The binder covers a surface of a Streptomyces DUF6879 domain-containing protein where the exposed edge of a β-sheet runs between hydrophobic patches, bordered by helices, loops and charged side chains. The binder is a 75-residue miniprotein with four helices and one short strand.

Target sequence: MREHDSWKLERNQDFDESGNPGYDAFRRGEWDEALSFAKAQEPALREAAARNRERGTVMRRVRIVEEPLSPYVQWELHFLRVRARSGSPVRVLTSDQVGRSESDGPLPELVSLGGQVLYHILYSDAGIAEGAVRFVDPPLIREWERFIAALFDAGEELDSYMERYAAHLPPPTA

Starting binder: MSLFDLLLSRISEFSPDPKLRRKAFREIKKLMRSPRSSKEARKYYRELIKKFPELDAKVIPAREAFREAKEIIES

All structures and binding effects here are computed rather than measured, and may be mistaken. Each step edits the baseline, the best design so far.

The first step combines F4Y, L7F and I28F. Binder Phe4 rests on target Met1 and Gln116, Leu7 on target Arg134 and Val136, and Ile28 on target Phe135 and Leu140. Predicted affinity is about the same, so the baseline stays. The binder shifts, bringing Tyr4 to target Asp104 and both new phenylalanines to target Trp144. New aromatic packing may offset lost contacts with target Asp137 and Pro139.

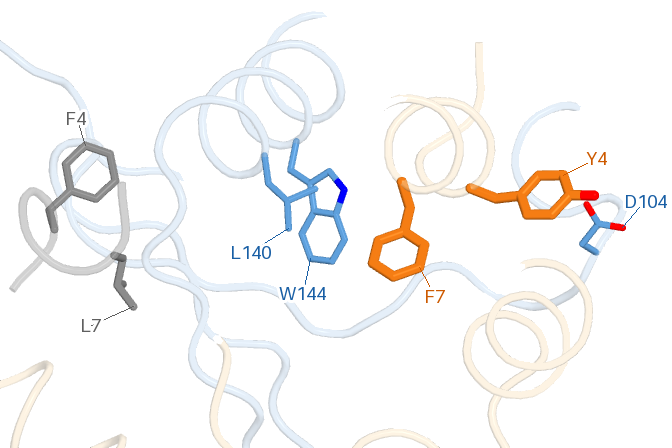
F4Y and L7F near target Asp104, Leu140 and Trp144, with the old binder overlaid on the new pose (old side chains gray, new orange, target residues blue). Throughout, dashed lines are the polar contacts of just the one model drawn; the description keeps to bonds found in a majority of the models.

Next come R33Q, L55K and I72M. Binder Arg33 hydrogen-bonds to the target's Ser101 backbone, Leu55 lies against target Asp137, and Ile72 against target Met1 and Leu113. Predicted affinity is much lower. Gln33 adds contacts along target Gly105 to Leu107, but Lys55 only grazes target Val136, and binder Arg21 loses its salt bridge to target Asp137. No single edit can be blamed.

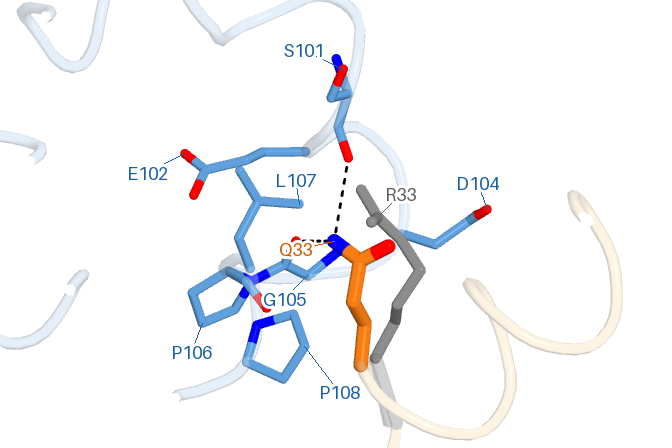
R33Q beside target Ser101, Glu102 and Asp104 to Pro108.

A57H changes a binder loop residue that touches target Phe135. The variant has much lower predicted affinity. His57 reaches target Val133 as well, but the binder moves and loses contacts with target Asp137. The ring probably fits too poorly to preserve the pose.

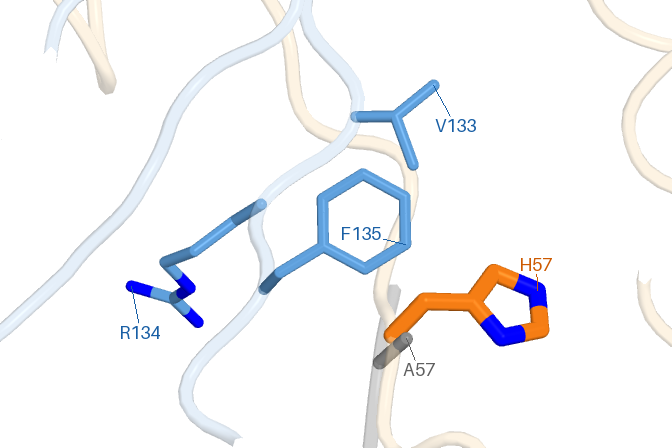
A57H with target Val133, Arg134 and Phe135.

A62S, A65G and E68F all fall in the binder's fourth helix. Ala62 nestles against target Ala129 to Gly131, with a backbone hydrogen bond to Glu130. Ala65 touches target Tyr119, while Glu68 hydrogen-bonds to that tyrosine and pairs with target Arg134. Predicted affinity is far lower, and no reliable bound arrangement emerges. Crowding, a helix loosened by glycine and the lost salt bridge could each contribute.

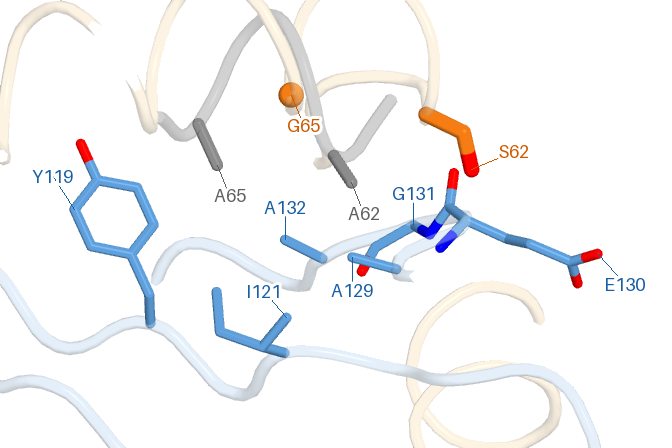
A62S and A65G overlaid on the earlier pose, near target Tyr119, Ile121 and Ala129 to Ala132.

A62D alone replaces the methyl group facing target Ala129 to Gly131. Again predicted affinity is much lower, with no dependable pose. A carboxylate would probably be cramped here, poorly solvated and close to the acidic target Glu130.

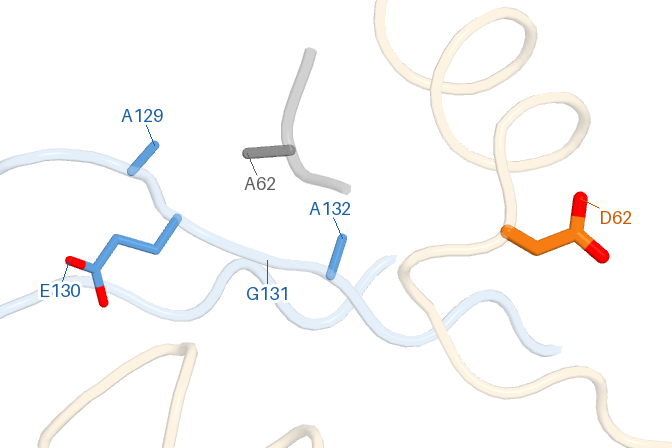
A62D overlaid on the earlier pose, beside target Ala129 to Ala132.

The next step joins I49V, D56A and I72R. Binder Ile49 brushes target Val133, Asp56 lightly touches target Arg134 and Val136, and Ile72 sits on target Met1 and Leu113. The result is far lower predicted affinity and an uncertain placement. Putting a charge on a hydrophobic patch is one plausible cause, though the other edits could disturb the binder's fold.

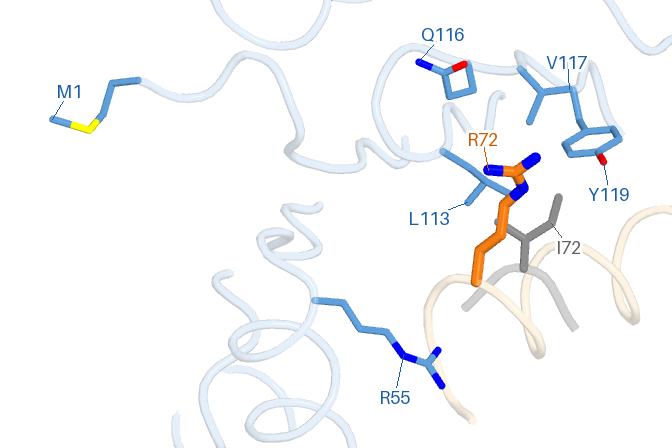
I72R with target Met1, Arg55, Leu113, Gln116, Val117 and Tyr119.

A62H returns to the alanine tucked against target Glu130. Predicted affinity is lower. His62 still touches target Ala129 and Gly131, but its backbone bond to Glu130 is gone, as is the salt bridge from binder Arg42 to that glutamate. The ring seems to hold the backbones apart.

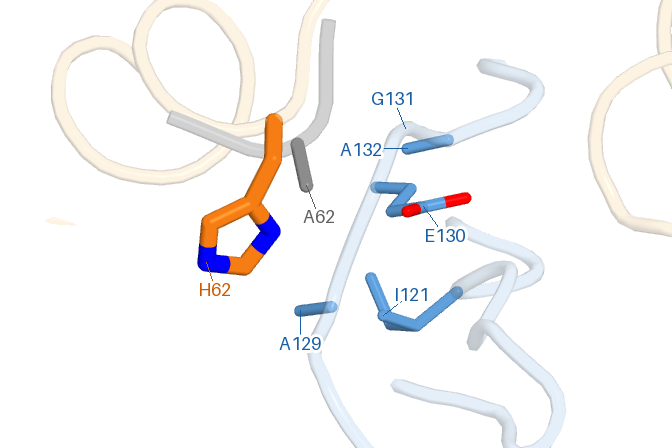
A62H near target Ile121 and Ala129 to Ala132.

S37L alters a binder loop serine with no consistent target contact. Predicted affinity comes out much lower, and the binder cannot be placed with confidence. Contacts do not explain this. Serine just ahead of a helix often caps it, so the damage may be within the binder.

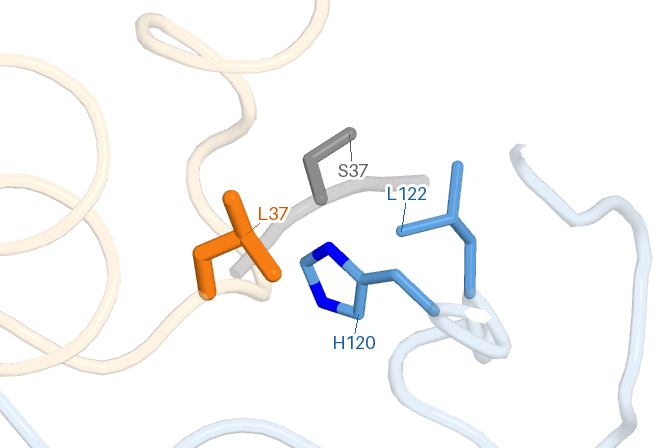
S37L overlaid on the earlier pose, near target His120 and Leu122.

I28V, A57V and E68R follow together. Binder Ile28 and Ala57 both touch target Phe135, and Glu68 bonds to target Tyr119 and Arg134. For this trio, predicted affinity is far lower. Val57 keeps its contact, Val28 has no lasting one, and Arg68 merely leans on Tyr119. Turning a salt bridge into two neighboring positive charges is a likely cost, though not isolated here.

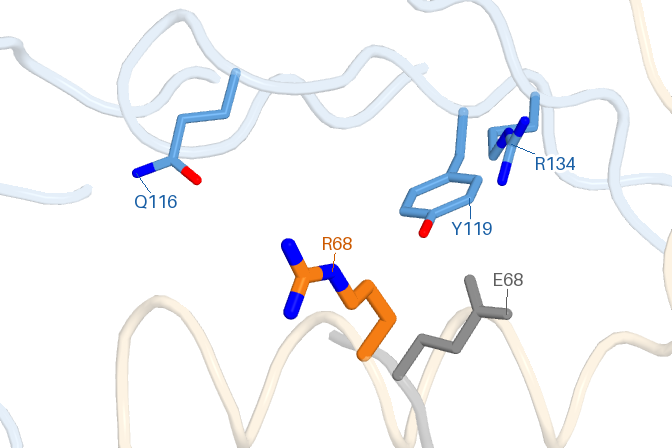
E68R with target Gln116, Tyr119 and Arg134.

E71K reverses the charge of a fourth-helix binder residue that makes no regular contact with the target. Predicted affinity is higher, and this becomes the baseline. Lys71 makes no such contact either, so the contacts leave the gain unexplained. Longer-range attraction to the acidic target is one possibility.

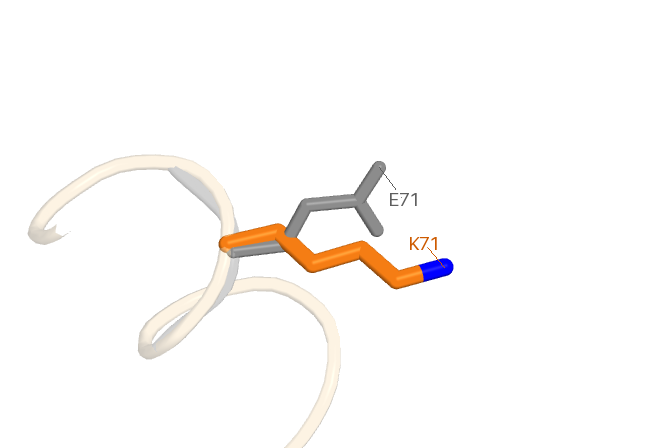
E71K, with no target residue near enough to draw.

I28L reshapes the binder side chain lying on target Phe135 and Leu140. Predicted affinity is essentially unchanged, and the edit is not kept. Leu28 loses steady contact as the pose shifts, while binder Ile73 and Glu74 find new partners, including target Asn52 and Ala48. Gains and losses apparently balance.

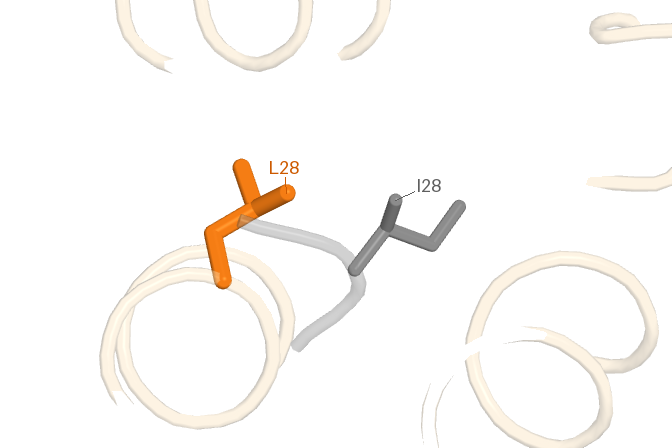
I28L with the old binder overlaid on the new pose and no target residue within drawing range.

A57V is now made alone, at the alanine touching target Phe135. It gives higher predicted affinity and joins Lys71 in the baseline. Val57 stays on Phe135, and binder Phe25 regains contact with target Asp137. Valine probably fills space that alanine leaves open, without histidine's bulk. This suggests that the earlier loss with A57V came from its companion edits.

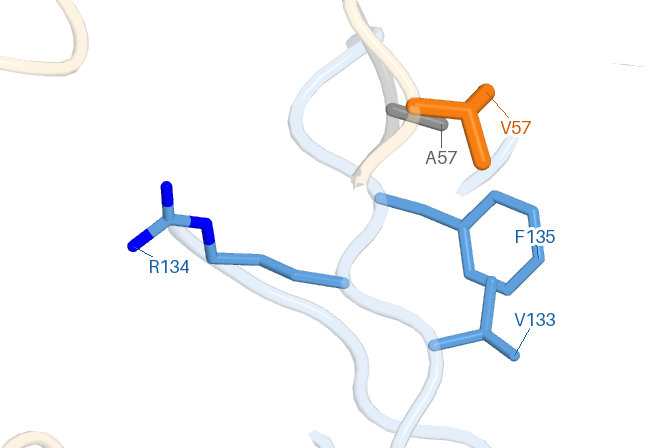
A57V beside target Val133, Arg134 and Phe135.

Another step combines P35V, S38L and K58R. Binder Pro35 touches target Pro106, Ser38 touches target Leu122 and hydrogen-bonds to Glu130, and Lys58 pairs its backbone with target Arg134. Predicted affinity is higher, and all three edits enter the baseline. Val35 only skims target His120 and Leu122, while Leu38 lies on target Glu130 and Gly131 with a backbone hydrogen bond to the former. Arg58 keeps both the pairing and the like charge, and binder Val59 now meets target Val133. Better packing along the sheet edge may be responsible, but the credit cannot be divided.

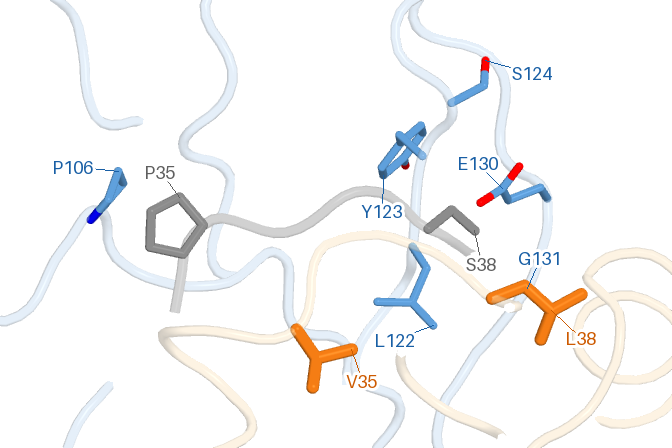
S38L and P35V near target Pro106, Leu122 to Ser124, Glu130 and Gly131.

I28V, A62S and E68Q change the binder's contacts with target Phe135 and Leu140, Ala129 and Glu130, and Tyr119 and Arg134, respectively. Predicted affinity is much lower. Val28 keeps its partners and Ser62 adds hydrogen bonds to the target backbone, but Gln68 retains only a hydrogen bond to Arg134. The new bonds may not repay the lost salt bridge and the cost of burying a hydroxyl.

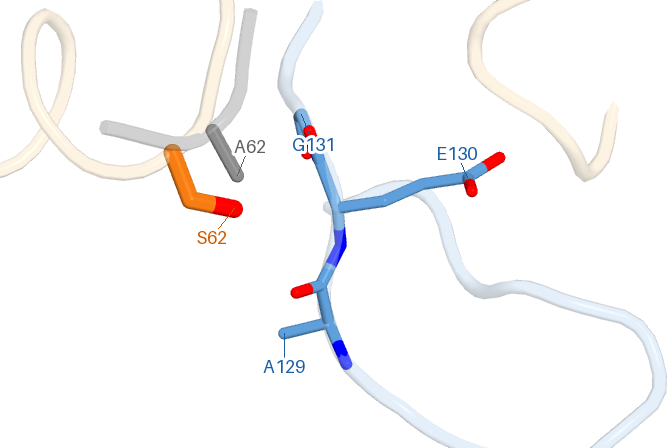
A62S against target Ala129, Glu130 and Gly131.

L38S, V57G and A62L replace binder Leu38 on target Glu130 and Gly131, Val57 on target Phe135, and Ala62 on target Ala129 and Glu130. Much lower affinity is predicted. Ser38 no longer reaches Gly131, Gly57 exchanges its packing for a backbone bond to target Arg134, and Leu62 loses the backbone bond to Glu130. The likely problem is bulk removed where it fits and added where it does not.

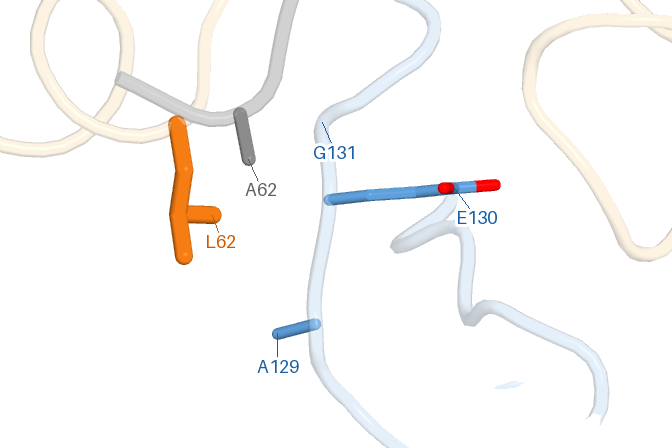
A62L against target Ala129, Glu130 and Gly131.

The best design overall carries P35V, S38L, A57V, K58R and E71K. Its predicted affinity is far higher than that of the starting binder, and its interface is modelled with confidence.

Final binder: MSLFDLLLSRISEFSPDPKLRRKAFREIKKLMRSVRSLKEARKYYRELIKKFPELDVRVIPAREAFREAKKIIES

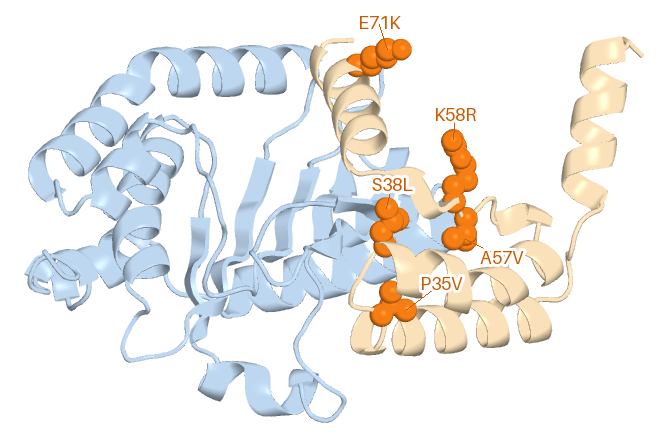
The final complex, with the target pale blue, the binder pale orange and the changed side chains as orange spheres.

For this target, the predictions favor a binder that pairs its backbone with the sheet edge, through binder positions 58, 60 and 62 opposite target Arg134, Ala132 and Glu130. Position 62 does best as alanine, and position 57 as a compact valine on target Phe135. Hydrophobic binder residues Phe25, Ile28, Met32 and Tyr45 cover the patch around target Phe135, Leu140 and Trp144, with some latitude at position 28, while Ile72 and Ile73 cover target Leu113. Glutamate at binder position 68 appears to suit target Tyr119 and Arg134, since every variant replacing it fares worse, although always alongside other edits. Lysine is preferred over glutamate at binder position 71, as is the combination of Val35, Leu38 and Arg58. The predictions disfavor larger or charged side chains at binder position 62, histidine at 57 and leucine in place of Ser37.